The target was a peptidoglycan binding-like domain-containing protein from Streptomycetaceae.

Target sequence: MANKWARTRAFWAGVVVASTTALLGGLASSPAQAYWPQDLATCKQAYGSEVYLAWDIPTVVLAKGSSGVCVRGLQDALLEAGAVRAEDQPGFVDGSFGPKTYNAVVAFQRRAGVTGGADGVVGRYTWHHLIATVGFE

Starting nanobody, numbered sequentially rather than by an antibody scheme: EVQLVESGGGLVQAGGSLRLSCAASGFTVDLWYTGWYRQAPGKQRVVVASIFPSGATRYPDSVKGRFTISRDNAKNTVYLQMNSLKPEDTAVYYCAKPSFDPEKKVHWGQGTQVTVSS

The two are predicted to dock like this:
Amino acid sequence: MANKWARTRAFWAGVVVASTTALLGGLASSPAQAYWPQDLATCKQAYGSEVYLAWDIPTVVLAKGSSGVCVRGLQDALLEAGAVRAEDQPGFVDGSFGPKTYNAVVAFQRRAGVTGGADGVVGRYTWHHLIATVGFE
Amino acid sequence: EVQLVESGGGLVQAGGSLRLSCAASGFTVDLWYTGWYRQAPGKQRVVVASIFPSGATRYPDSVKGRFTISRDNAKNTVYLQMNSLKPEDTAVYYCAKPSFDPEKKVHWGQGTQVTVSS
Repeated sequence: MANKWARTRAFWAGVVVASTTALLGGLASSPAQAYWPQDLATCKQAYGSEVYLAWDIPTVVLAKGSSGVCVRGLQDALLEAGAVRAEDQPGFVDGSFGPKTYNAVVAFQRRAGVTGGADGVVGRYTWHHLIATVGFE
Repeated sequence: EVQLVESGGGLVQAGGSLRLSCAASGFTVDLWYTGWYRQAPGKQRVVVASIFPSGATRYPDSVKGRFTISRDNAKNTVYLQMNSLKPEDTAVYYCAKPSFDPEKKVHWGQGTQVTVSS
């Protein structure tokens, strides 16, 4: 009955991470951590991350045509950043970097004034802006 | 310079209500995550409400149904409506925003005291 798109965007609250993050360090045992931190955390574990200006961000570069868990992590963050048009939100987190994800990335880059401009490519500067904006740990 | 200024705290009887305000400057509240946190004496600071740029909100079970976070973008202010207050809600309440600065991760306000008497 109820469609649950976008609802997963709401459940991480920044600094109080110690109670949730530390408990889940060994394994994905809590449903609350399975949405964003899980996909993004899996991306960082599988493909690498770096601490850039106080935030732990993925090192992968994503663009139209990219797919997989890192794209799911990106899509989760774009939803919470409010960068996804309402009509695109159902089914948005699908792990495929297509036209809808491209448009959301460009919208976010333009809004945030990301260094290098709104080119639809998610590199270090876009990851940093996005992750800090939504307060993901 | 980012600043967050909390107000609206005070003394209230159990079952009462308060509305806290977080006046923000140096950033636009609808473009950033903002959270309300509280710290009771001898306890660690914990989140009690979150609002994301998308407008989505989140609450821990201890306050769900009693607390509501909202924002007024024209006033650049985030609010916490607290209803059905209990003595265990007594704490200093802070609003917070993630930092883009290289030297710190979180901008905190100075806090506002809420005391709920029986």

Every structure and every change in binding described here came from prediction, not experiment.

Round 1 changed the nanobody's proline 53 to tyrosine, and predicted binding was sharply reduced. Pro53, in the CDR2 loop, had rested against the target's Ala81. With tyrosine there, the model could not place the nanobody reliably, perhaps because a large aromatic ring did not fit where the compact proline had.

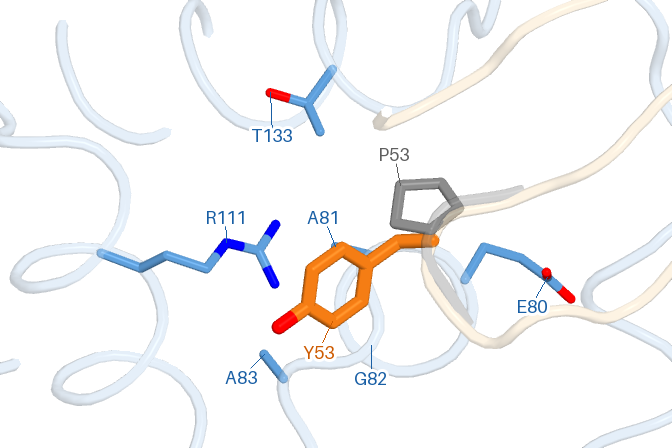
Proline 53 to tyrosine, overlaid on the earlier pose, with the old side chain in gray, the new one in orange and target residues including Glu80, Ala81 and Arg111 in blue. Dashes in these pictures mark polar contacts in a single prediction; only those that persist from model to model count as bonds in the text.

Round 2 combined proline 53 to threonine with arginine 58 to leucine, and scored far below the starting design, which remained the baseline. Arg58, also in CDR2, had touched the target's Phe11 and hydrogen-bonded to its backbone. The variant sat in a different pose, where Leu58 had no steady partner and Thr53 only grazed the target's Arg111. Either mutation could have been responsible.

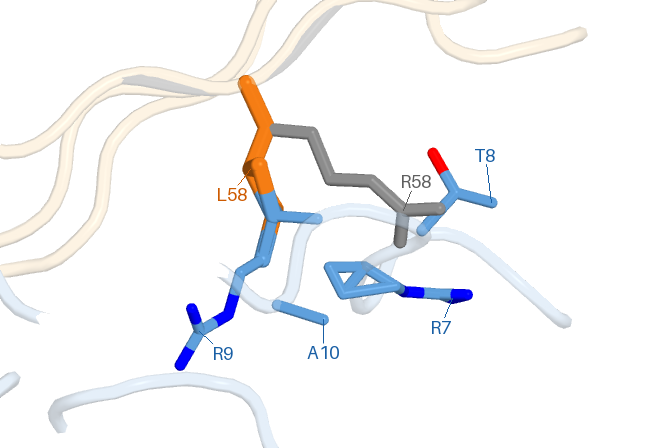
Arginine 58 to leucine near target residues Arg7 to Ala10, with the old binder overlaid on the new pose.

In round 3, serine 54 to aspartate and valine 106 to leucine together were expected to hurt badly. The nanobody's Ser54 had held the target's Glu80 through backbone pairing, a further hydrogen bond and packing, while Val106, in CDR3, had made no lasting contact. No dependable pose emerged. A negative charge beside Glu80 was a plausible cause, though the aspartate was not tested alone.

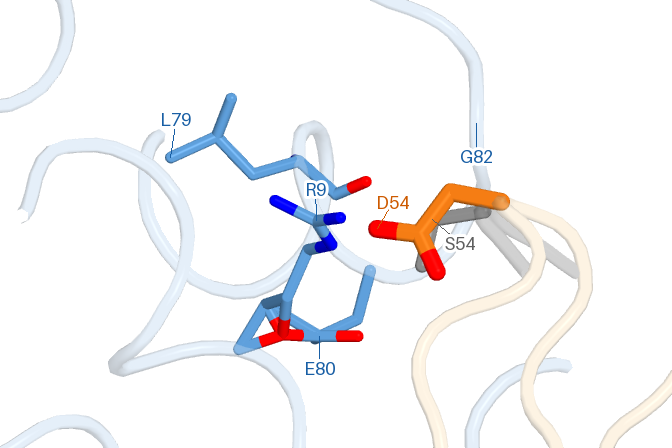
Serine 54 to aspartate, overlaid on the earlier pose beside the target's Leu79, Glu80 and Gly82.

Changing phenylalanine 52 to isoleucine in round 4 made the nanobody much less likely to bind, by the model. This CDR2 ring had lain against the target's Glu80, and without it the pose became uncertain. Isoleucine is also hydrophobic, so the ring's flat shape or longer reach probably mattered.

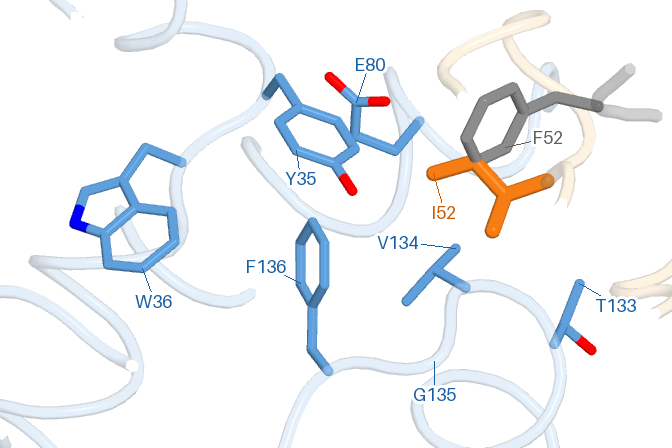
Phenylalanine 52 to isoleucine among target residues including Glu80, Val134 and Phe136.

Round 5 paired tyrosine 33 to phenylalanine with proline 53 to aspartate, and predicted binding fell steeply. Tyr33, in CDR1, had paired its backbone with that of the target's Thr133 and leaned on Val134. The mutations removed its hydroxyl and put a charge where Pro53 had met the target's Ala81, but there was no trustworthy structure to suggest which mattered more.

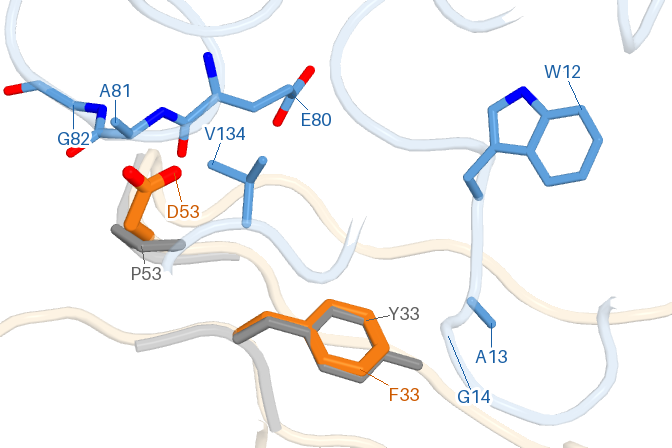
Tyrosine 33 to phenylalanine and proline 53 to aspartate, overlaid on the earlier pose near the target's Glu80, Ala81 and Val134.

Round 6 changed alanine 56 to arginine, and predicted binding improved. Ala56, in CDR2, had only brushed the target's Arg9 and Glu80, whereas the long, positive arginine formed a salt bridge with Glu80. The pose shifted, and the nanobody's Arg58 bridged to the same glutamate. Matching that negative charge likely explained the gain, and this variant became the baseline.

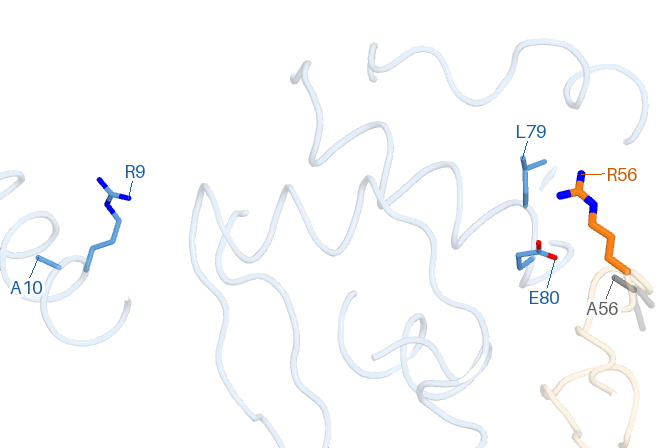
Alanine 56 to arginine beside the target's Arg9, Leu79 and Glu80.

Proline 53 to glycine, in round 7, scored far below the new baseline. It removed the ring that had touched the target's Ala81, and the model found no convincing pose. Crowding could hardly be the problem with glycine, which suggested that proline supplied useful packing, loop stiffness or both.

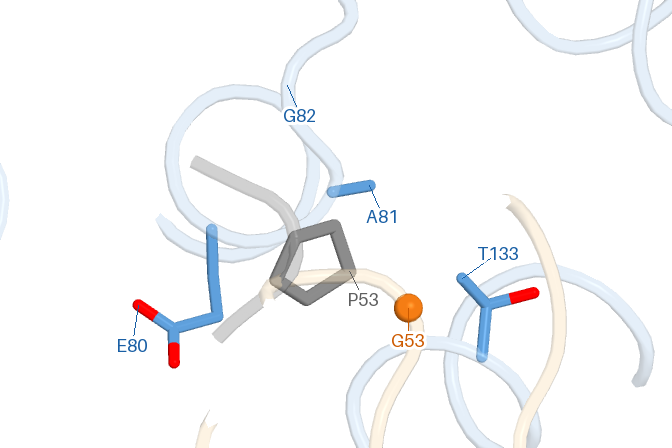
Proline 53 to glycine with the target's Glu80, Ala81, Gly82 and Thr133.

In round 8, tryptophan 32 to isoleucine was expected to help. Trp32, in CDR1, had covered the target's Ala132 and Thr133, while Ile32 touched only Thr133. As the pose adjusted, the nanobody's Phe100 also lost contact with the target's His128. These contacts did not explain the improvement. Ile32 joined Arg56 in the baseline.

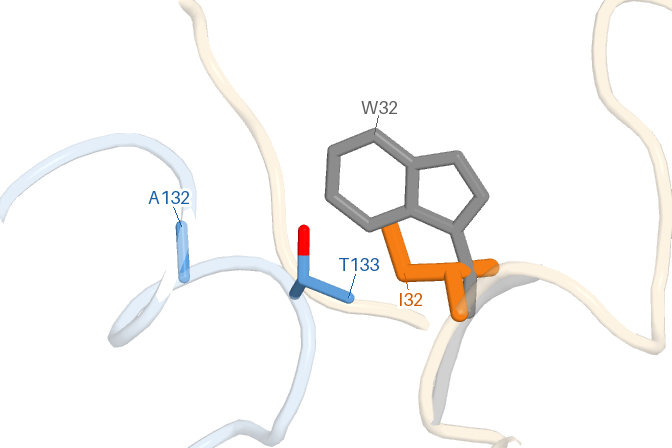
Tryptophan 32 to isoleucine by the target's Ala132 and Thr133, with the old binder overlaid on the new pose.

Round 9 tried isoleucine 32 to threonine with proline 53 to glycine, and predicted binding was greatly reduced. The two positions let go of the target's Thr133 and Ala81, respectively. The damage spread as the nanobody moved: its Tyr33 lost the backbone bond to Thr133, and its Ser54 lost hydrogen bonding to the target's Glu80. Glycine alone had already been costly, so the threonine's share was unclear.

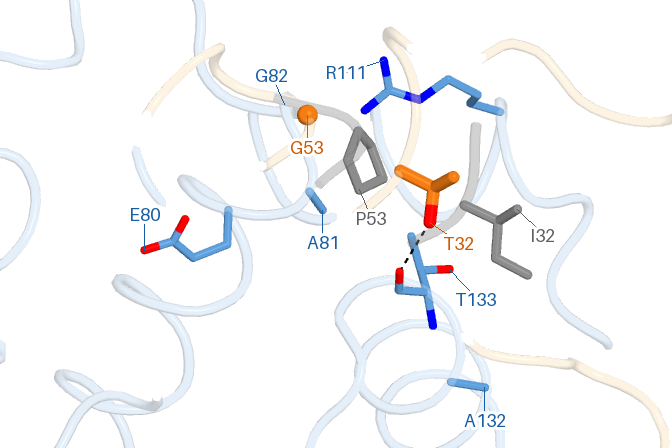
Isoleucine 32 to threonine and proline 53 to glycine near the target's Glu80, Ala81 and Thr133.

Aspartate 30 to serine, in round 10, left predicted binding essentially unchanged. The pose shifted, but neither side chain at this CDR1 position engaged the target steadily, so the charge seemed to matter little. The baseline kept Asp30.

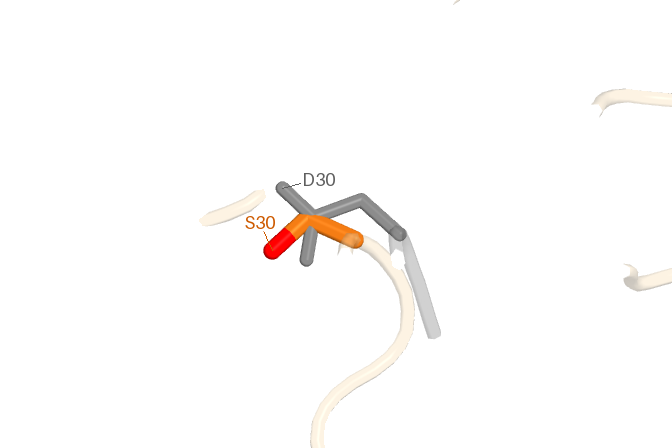
Aspartate 30 to serine, with no target residue close enough to be drawn.

Round 11 changed proline 102 to asparagine and scored about level with the baseline. Both residues at this CDR3 position rested on the target's Leu53. In the adjusted pose, the nanobody's Arg58 and Phe100 picked up contacts with the target's Trp5 and His128, respectively, without a clear benefit. The mutation was not carried forward.

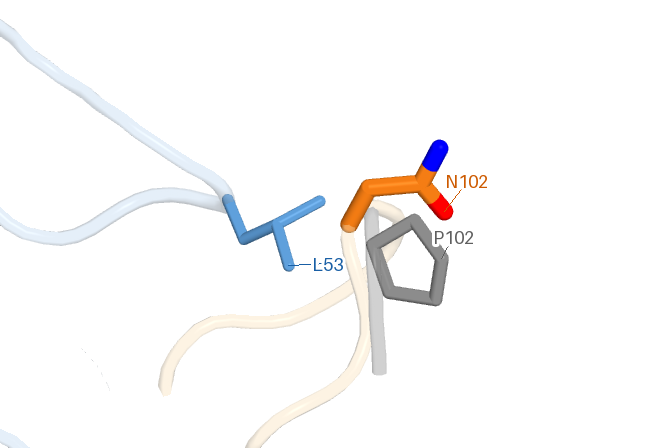
Proline 102 to asparagine beside the target's Leu53, with the old binder overlaid on the new pose.

With arginine 56 to lysine and phenylalanine 100 to asparagine, the round 12 variant was far less likely to bind, by the model. Lys56 preserved the salt bridge to the target's Glu80. In CDR3, Phe100 had lain across the target's helical His129 and Ala132, while Asn100 met only His128 in a shifted pose. Losing the broad aromatic surface may have been costly, although the lysine could also have contributed.

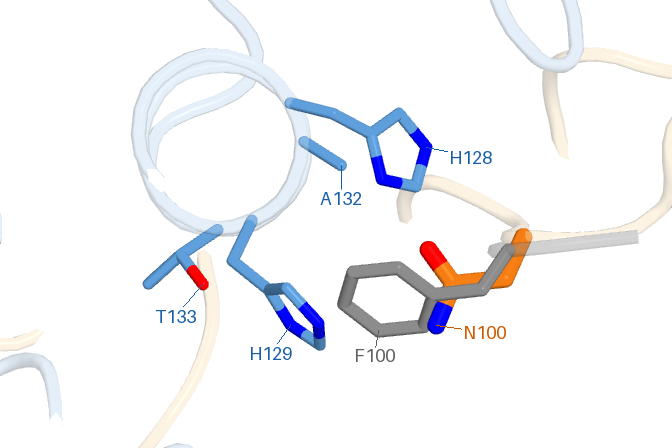
Phenylalanine 100 to asparagine with the target's His128, His129, Ala132 and Thr133.

Round 13 brought together tyrosine 33 to glycine and arginine 58 to serine, a pair expected to hurt severely. The pose moved, and Gly33 kept the backbone bond to the target's Thr133 but lost the packing against Val134 and Gly135. Arg58 had no stable contact in this baseline, and neither did its replacement. That pointed toward the missing tyrosine ring, without isolating it.

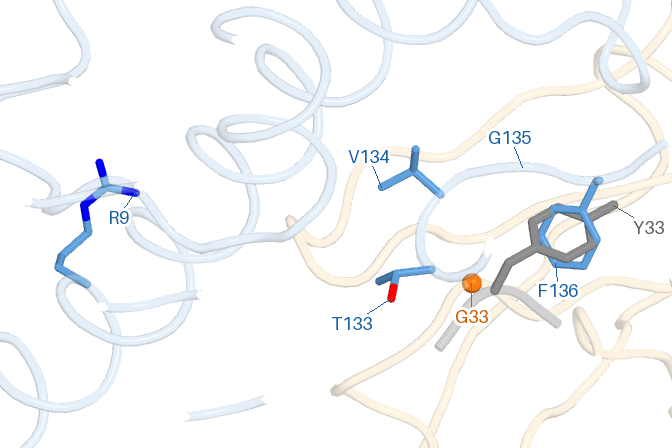
Tyrosine 33 to glycine alongside target residues including Thr133, Val134 and Gly135.

Round 14 combined serine 99 to glycine with valine 106 to tyrosine, both in CDR3, and scored above the baseline. Gly99 retained the backbone hydrogen bond to the target's Trp55. Where valine had lacked a steady partner, Tyr106 packed against Trp55 and hydrogen-bonded to the target's Glu137, a double role suited to a ring bearing a hydroxyl. With the shift in pose, the nanobody's Phe100 regained the target's His128, and its Lys105 reached the target's Ala54. Neither mutation was tested alone, and both entered the baseline.

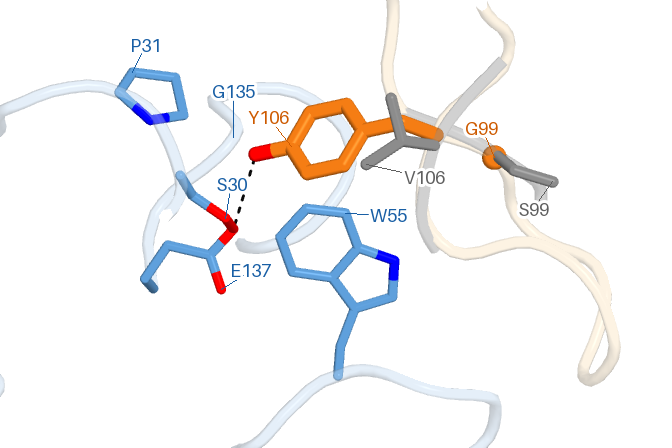
Serine 99 to glycine and valine 106 to tyrosine near the target's Trp55 and Glu137, with the old binder overlaid on the new pose.

Predicted binding held about steady in round 15, which changed leucine 31 to threonine. Leu31, in CDR1, had only skimmed the target's Arg111 and Thr133, and Thr31 just grazed Thr133 after the pose moved. There was apparently little to lose here, and the baseline kept its leucine.

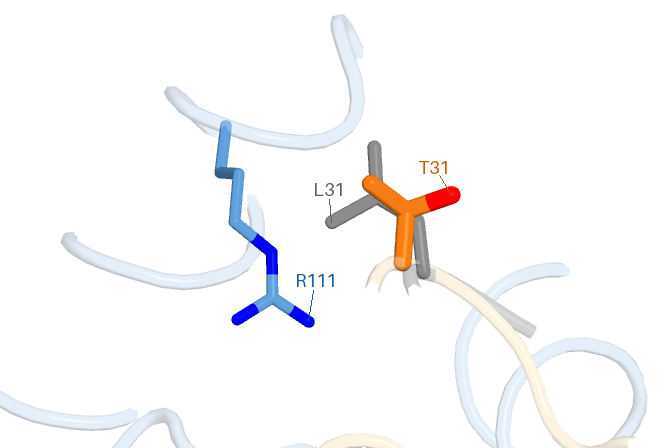
Leucine 31 to threonine near the target's Arg111.

In round 16, proline 53 to alanine with arginine 56 to tyrosine reduced predicted binding. Ala53 still touched the target's Ala81 and added a backbone bond to Glu80, while the nanobody's Leu31 engaged the target's Arg111 in the shifted pose. But Arg56 had by now been contacting the target's Trp5 and hydrogen-bonding to Tyr35, as well as bridging to Glu80. Tyr56 traded all that for packing against the target's Arg7, a loss that probably outweighed the gains. The baseline stood.

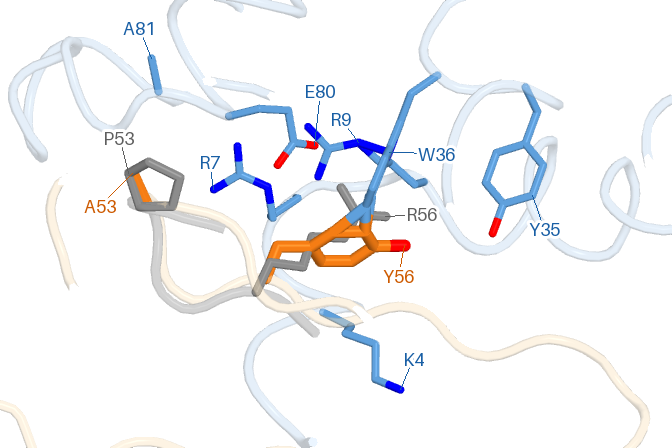
Proline 53 to alanine and arginine 56 to tyrosine among the target's Arg7, Tyr35, Glu80 and Ala81.

Round 17 changed arginine 56 to lysine and lysine 105 to phenylalanine, and scored far below the baseline. Lys105, in CDR3, had lain along the target's Ala54 and Trp55 and formed a salt bridge with Glu137. Phenylalanine cannot pair with that charge, and lysine at 56 offers fewer ways to hydrogen-bond than arginine. Either could have mattered, but the pose was too uncertain to tell.

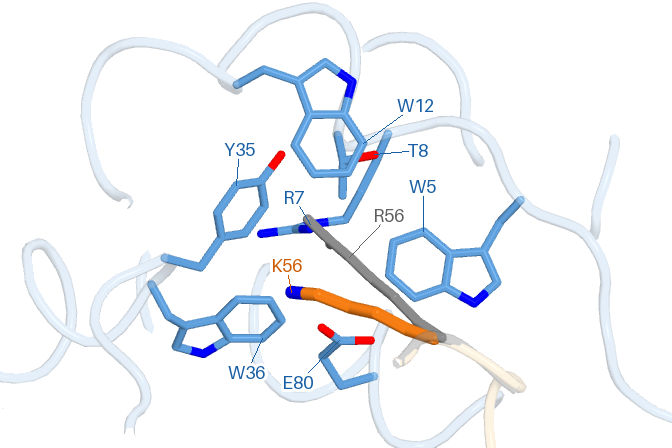
Arginine 56 to lysine, overlaid on the earlier pose near the target's Trp5, Tyr35 and Glu80.

The best design overall came from round 14 and scored far above the start, with a confidently modelled interface. It carried tryptophan 32 to isoleucine, alanine 56 to arginine, serine 99 to glycine and valine 106 to tyrosine.

Final sequence: EVQLVESGGGLVQAGGSLRLSCAASGFTVDLIYTGWYRQAPGKQRVVVASIFPSGRTRYPDSVKGRFTISRDNAKNTVYLQMNSLKPEDTAVYYCAKPGFDPEKKYHWGQGTQVTVSS

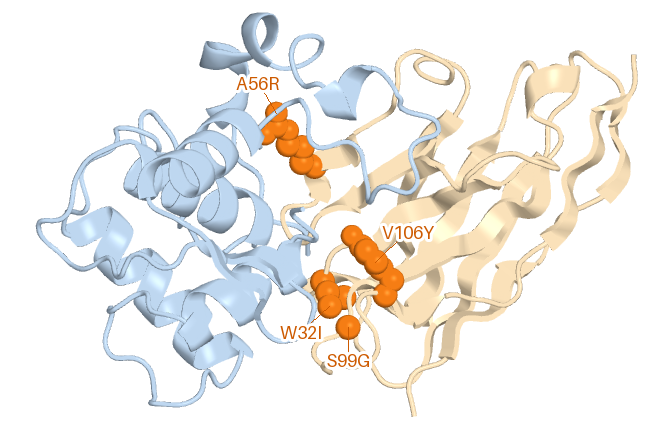
The whole final complex, with the target in pale blue, the nanobody in pale orange and the side chains that differ from the start as orange spheres.

The predictions favored a binder that surrounded the target's Glu80 with CDR2: an aromatic ring at 52, proline at 53 against the target's Ala81, a small hydrogen-bonding serine at 54 and a salt-bridging arginine at 56. Along the target's stretch from His128 to Gly135, they favored aromatic side chains at binder positions 33 and 100, and isoleucine over tryptophan at 32. At the target's Trp55 and Glu137, the preferred CDR3 combined packing with polar bonds through Pro98, the backbone of Gly99, a positive Lys105 and Tyr106. The evidence at 32, 52, 53 and 56 included single mutations, while the rest depended on paired mutations or modelled contacts.

Binder positions 30, 31 and 102 tolerated the one substitution tried at each. The model argued most directly against replacing Pro53 with something bulky or flexible, or taking the ring from Phe52. More tentatively, it argued against placing an acid near the target's Glu80, stripping the rings from binder positions 33 and 100, or giving up the positive charges at 56 and 105.